Researcher: The target is the nucleotide exchange factor GrpE from Nitrososphaeria: MTYEDLIHDSITFFENAQKRTMEKIEQTERESTKLQLNKELEAFEHLKGYWNQEKLRLELNKKYSSS

The starting nanobody, numbered sequentially along its chain, is: EVQLVESGGGLVQPGGSLRLSCAASGRTDSIEAMGWFRQAPGKGRELVASILSFSDFGYYPDSVEGRFTISRDNAKRMVYLQMNSLRAEDTAVYYCAAYTPDEGGGAYIYWGQGTQVTVSS

Modeller: All structures and binding effects here are computed predictions, not measurements.

Researcher: Will the target be bound less tightly after L52V in CDR2?

Modeller: No, about equally tightly, by prediction. Binder Leu52 rests against the target's Glu40, Ala43 and Phe44. The shorter valine keeps the last two, while nearby binder Phe54 loses its contact with Ala43. Those losses seem to cost little, and the starting sequence remains the current lead.

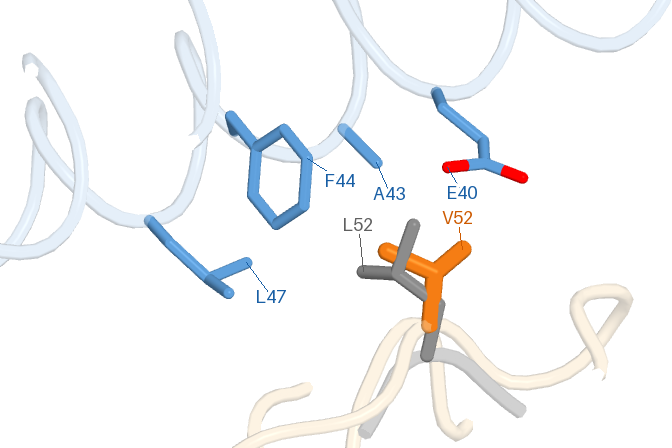
L52V, with the old side chain in gray, the new one in orange, and target Glu40, Ala43, Phe44 and Leu47 in blue. Here and below, any dashes link polar atoms that lie close in one sampled model; the text goes by what most predictions agree on, which may be fewer bonds.

Researcher: Does A107V/I109L in CDR3 reduce binding to the target?

Modeller: No, it increases predicted binding. Binder Ala107 only grazes the target, whereas valine sits against its His46 and Tyr50. At binder position 109, leucine keeps isoleucine's contact with target Tyr50 and adds Trp51. Binder Glu32 stops packing against His46, but fuller nonpolar coverage of these rings plausibly outweighs that. Either substitution could be responsible, and both enter the current lead.

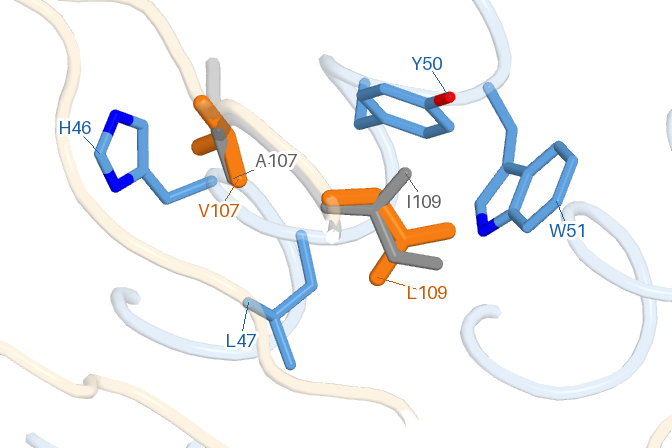
A107V/I109L beside target His46, Leu47, Tyr50 and Trp51.

Researcher: Is binding to the target preserved in the S50A variant?

Modeller: Yes, it is predicted to be essentially preserved. Ser50 in CDR2 touches target Phe13 and Phe14, and alanine touches only Phe13. The serine hydroxyl appears dispensable, but removing it offers no clear gain, so the current lead keeps it.

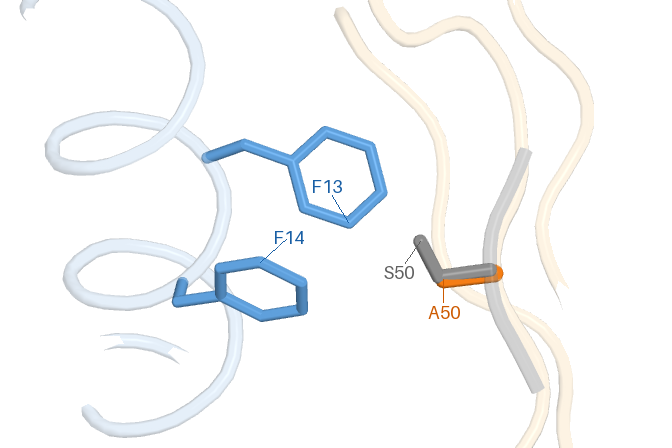
S50A beside target Phe13 and Phe14.

Researcher: Will the target be bound less tightly after G105I?

Modeller: No, the modelled binding is about as tight. The backbone of CDR3 Gly105 hydrogen-bonds to target His46. Isoleucine gives up that bond and merely brushes target Gln53, which suggests the bond is not essential. Glycine stays.

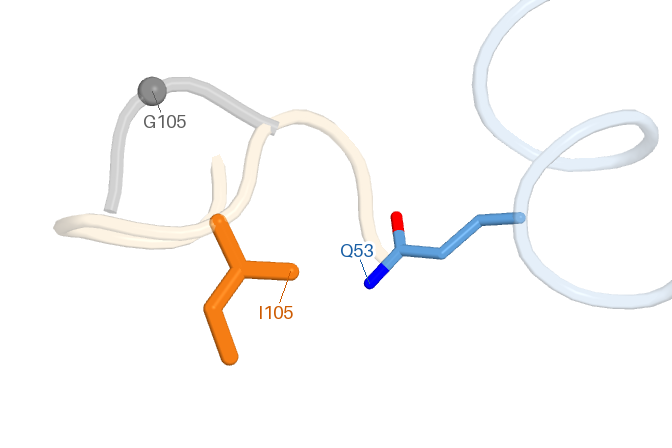
G105I near target Gln53, with the old binder laid onto the new pose.

Researcher: Does S55R/G105A reduce binding to the target?

Modeller: Yes, predicted binding falls sharply. In CDR2, the hydrogen bond from Ser55 to target Glu40 becomes an arginine salt bridge, while CDR3 Ala105 retains the backbone bond to target His46. However, binder Phe54 loses its packing and backbone hydrogen bond with target Gln36, and binder Tyr59 loses a hydrogen bond to target Lys24. Since position 105 tolerates isoleucine, I suspect the long arginine disturbs CDR2, though the pair doesn't isolate it. Neither is kept.

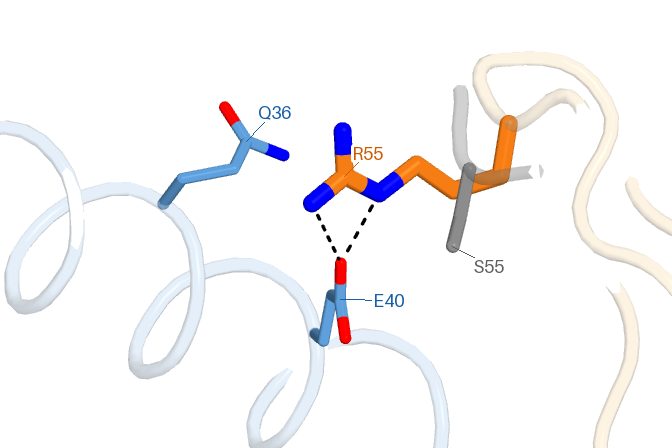
S55R beside target Gln36 and Glu40.

Researcher: Is binding preserved in the Y99V/V107I variant?

Modeller: No, it's predicted to be greatly reduced. CDR3 Tyr99 lies against target Phe14 and Leu47 and hydrogen-bonds to Trp51, whereas valine reaches only Leu47. Binder Ile107 touches target His46 and Tyr50 just as Val107 does, and binder Glu32 loses its hydrogen bond to His46. The cost could come from the smaller residue at 99, the bulkier one at 107, or both. The current lead stands.

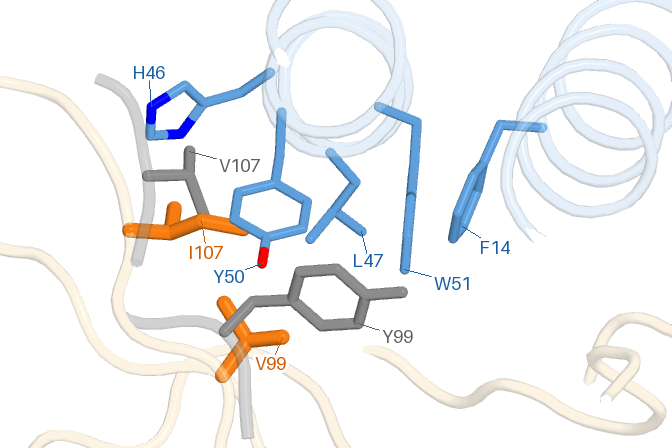
Y99V/V107I among target Phe14, His46, Leu47, Tyr50 and Trp51.

Researcher: Will the target be bound less tightly after P101Y?

Modeller: No, more tightly, according to the prediction. Pro101 in CDR3 has no stable contact, but tyrosine settles against target His46. Binder Glu32 also gains packing with target Ala43 and His46, and binder Tyr99 with target Tyr50. Two hydrogen bonds disappear, from binder Tyr59 to Lys24 and from binder Gly105 to His46. The added ring and the closer packing around it apparently matter more, and P101Y joins the current lead.

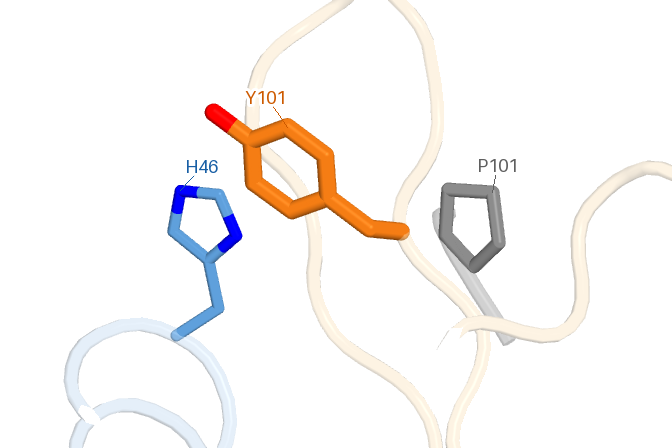
P101Y beside target His46.

Researcher: Does E32F/S50Y reduce binding to the target?

Modeller: Yes, it reduces computed binding severely. In CDR1, Phe32 keeps glutamate's packing against target Ala43, His46 and Leu47, without the hydrogen bond to His46. In CDR2, the new tyrosine reaches beyond target Phe13 and Phe14 to Phe44 and Leu47. Meanwhile the binder's own Leu47 and Tyr99 both lose target Phe14, and Tyr99 stops packing against Trp51. A large ring at position 50 may displace its neighbours, but the two effects can't be separated. Both substitutions are dropped.

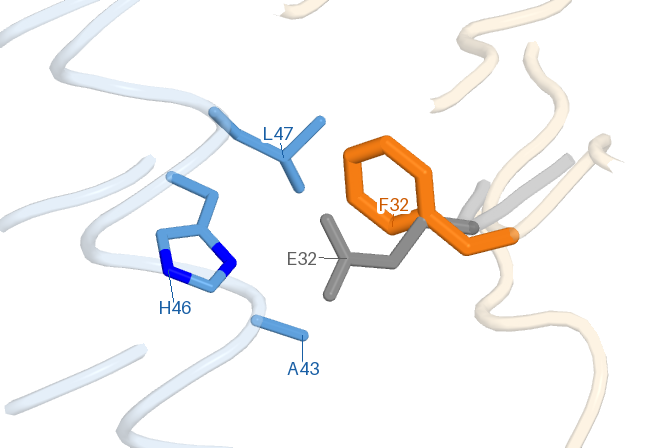
E32F beside target Ala43, His46 and Leu47.

Researcher: Is binding preserved in the F54Y/Y108L variant?

Modeller: No, it's expected to be reduced. CDR2 Phe54 covers target Gln36, Lys39, Glu40 and Ala43. Tyrosine adds a hydrogen bond to the Lys39 backbone, but loses Ala43 and the backbone bond to Gln36. CDR3 position 108 only skims target Tyr50 with either residue. Elsewhere, framework Gly44 gains a backbone bond to target Met1, while binder Tyr99 and Tyr101 come away from Tyr50 and His46, respectively. The new bonds seem not to repay the losses, and the current lead is unchanged.

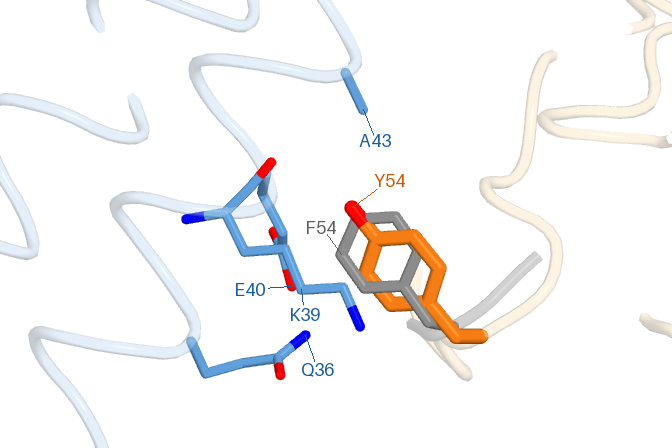
F54Y beside target Gln36, Lys39, Glu40 and Ala43.

Researcher: Will the target be bound less tightly after Y99T?

Modeller: No, about equally tightly in the prediction. Binder Tyr99 now touches target Phe14, Leu47, Tyr50 and Trp51, with a hydrogen bond to the last. Threonine keeps only Leu47, and binder Val107 loses His46, so the contacts don't explain the tolerance. Because threonine is close to valine in size, losing the ring is unlikely to be the whole explanation for Y99V/V107I. The current lead retains tyrosine.

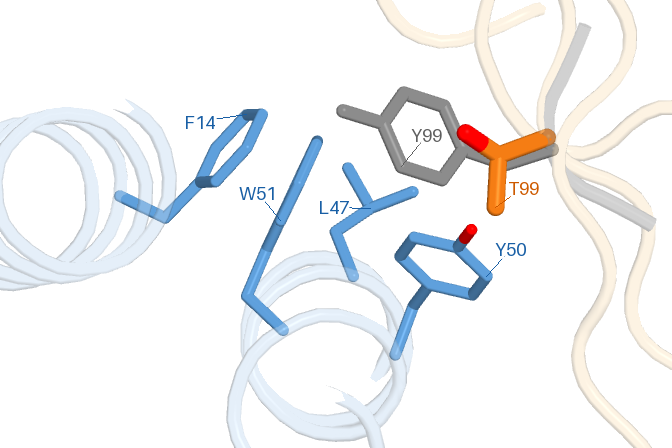
Y99T among target Phe14, Leu47, Tyr50 and Trp51.

Researcher: Does E32R reduce binding to the target?

Modeller: Yes, it reduces predicted binding. Binder Glu32 lies against target Ala43, His46 and Leu47 and hydrogen-bonds to His46, while arginine finds no lasting contact. Binder Tyr59 gains hydrogen bonds to target Lys24 and Glu40, and binder Asp62 a salt bridge to target Arg20, without making up the difference. A long, positive side chain probably suits this largely nonpolar patch poorly. It isn't carried forward.

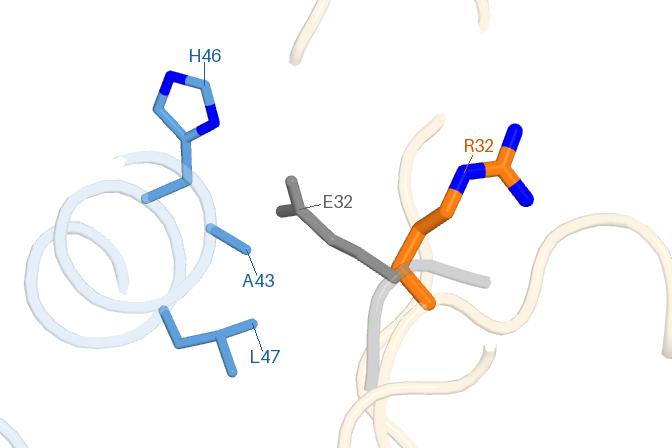
E32R near target Ala43, His46 and Leu47.

Researcher: Is binding preserved in the L52M variant?

Modeller: No, computed binding is much weaker. Methionine in CDR2 keeps target Ala43 and Phe44 but trades Glu40 for Leu47, and binder Tyr59 gains a hydrogen bond to Glu40. Valine also loses Glu40, with little effect, so that loss doesn't explain the drop. Perhaps the site prefers a compact, branched side chain to a long, flexible one. Leucine stays.

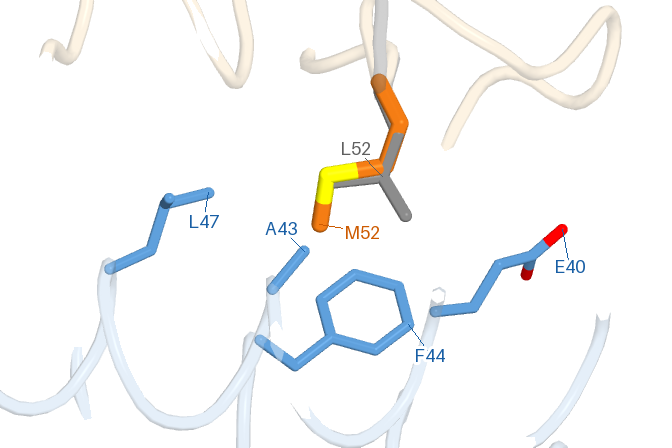
L52M beside target Glu40, Ala43, Phe44 and Leu47.

Researcher: Will the target be bound less tightly after A33R?

Modeller: Yes, far less tightly, by prediction. Ala33 in CDR1 sits against target Leu47. With arginine, the nanobody adopts a different pose, in which the new side chain touches target Ser10 and Phe13 and hydrogen-bonds to Ser10. The original arrangement likely has no room for a large, charged residue here. The current lead keeps alanine.

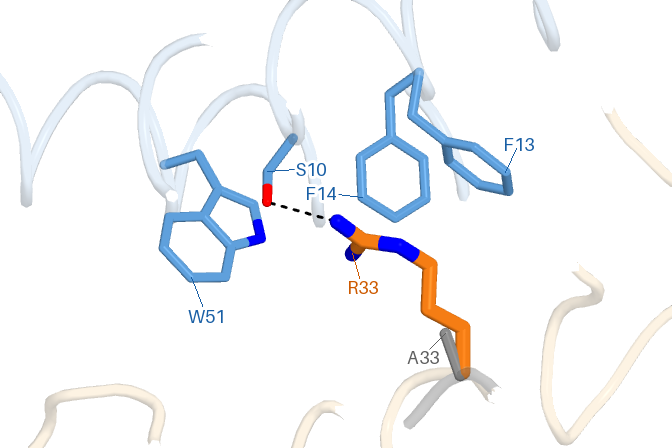
A33R with target Ser10, Phe13, Phe14 and Trp51, with the old binder laid onto the new pose.

Researcher: Does S55G/Y101W reduce binding to the target?

Modeller: Yes, modelled binding is reduced. Glycine in CDR2 lacks the hydroxyl of Ser55, and the hydrogen bond to target Glu40 goes. In CDR3, tryptophan fails to hold the contact that Tyr101 makes with target His46. Each substitution removes an interaction, so either may contribute, and neither is kept.

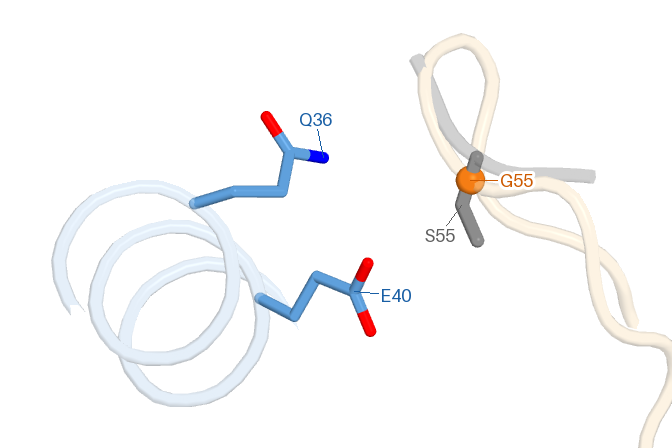
S55G near target Gln36 and Glu40.

Researcher: Is binding preserved in the E32L/F57T variant?

Modeller: Preserved and improved, the prediction says. Binder Leu32 rests on target Ala43 and Leu47, giving up glutamate's contacts with His46. CDR2 position 57 hardly reaches target Lys24 before or after. Binder Leu47 also loses target Phe14, and binder Tyr99 loses target Tyr50, so added contacts don't account for the gain. Leucine may avoid the cost of burying a charge against nonpolar residues, though F57T could contribute too. Both enter the current lead.

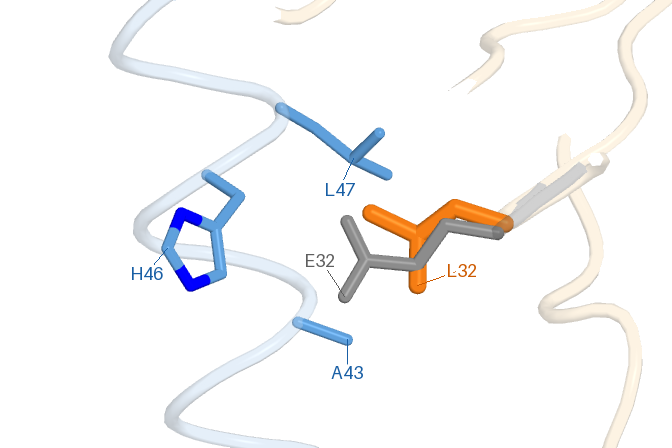
E32L beside target Ala43, His46 and Leu47.

Researcher: Will the target be bound less tightly after Y108F?

Modeller: No, it is expected to be bound about equally tightly. Both rings make only glancing contact with target Tyr50, so the hydroxyl at this CDR3 position seems to matter little. The current lead keeps Tyr108.

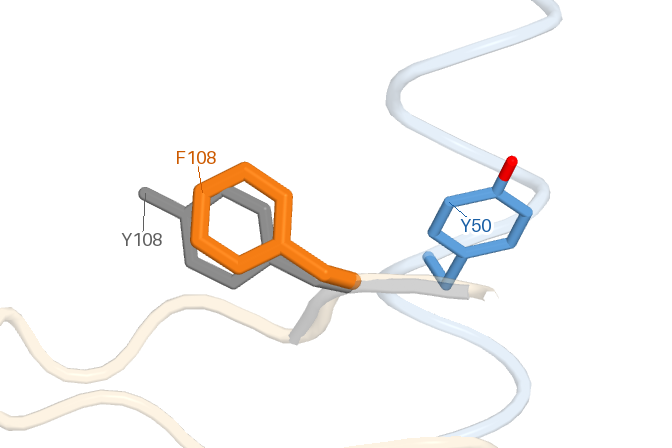
Y108F near target Tyr50.

Researcher: Which design comes out best overall?

Modeller: The one carrying E32L/F57T/P101Y/A107V/I109L, which is predicted to bind far better than the starting nanobody. Its sequence is: EVQLVESGGGLVQPGGSLRLSCAASGRTDSILAMGWFRQAPGKGRELVASILSFSDTGYYPDSVEGRFTISRDNAKRMVYLQMNSLRAEDTAVYYCAAYTYDEGGGVYLYWGQGTQVTVSS

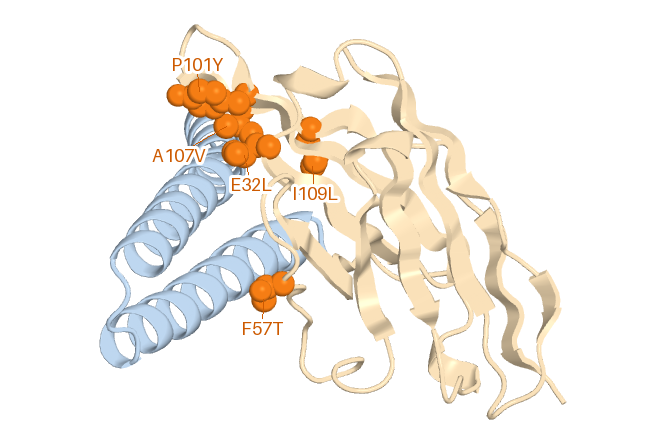
The final complex, with the target in pale blue, the binder in pale orange and the side chains that differ from the start as orange spheres.

Researcher: What does this target want from a binder?

Modeller: The predictions favor nonpolar and aromatic coverage of the target's helical surface at Ala43, His46, Leu47, Tyr50 and Trp51. The binder supplies it through Leu32, a small Ala33, Tyr101, Val107 and Leu109, although among the gains only Tyr101 is isolated. Binder Tyr99 lies there too, but threonine serves about as well.

Around target Gln36 to Phe44, they favor a branched aliphatic residue at binder position 52, with Phe54 and a small hydrogen-bonding Ser55 retained. Target Phe13 is covered by a small residue at binder position 50, along with Tyr59 and framework Leu47 and Pro61, while framework Phe37 meets target Leu6 and Trp51. Those last four binder positions are never varied, so their preferences are unknown.

The predictions disfavor arginine at binder positions 32 and 33 and methionine at 52. They also disfavor S55R/G105A, Y99V/V107I, E32F/S50Y, F54Y/Y108L and S55G/Y101W as pairs. Overall, they favor side chains that fit the available space, and an extra hydrogen bond or salt bridge is no assurance of tighter predicted binding.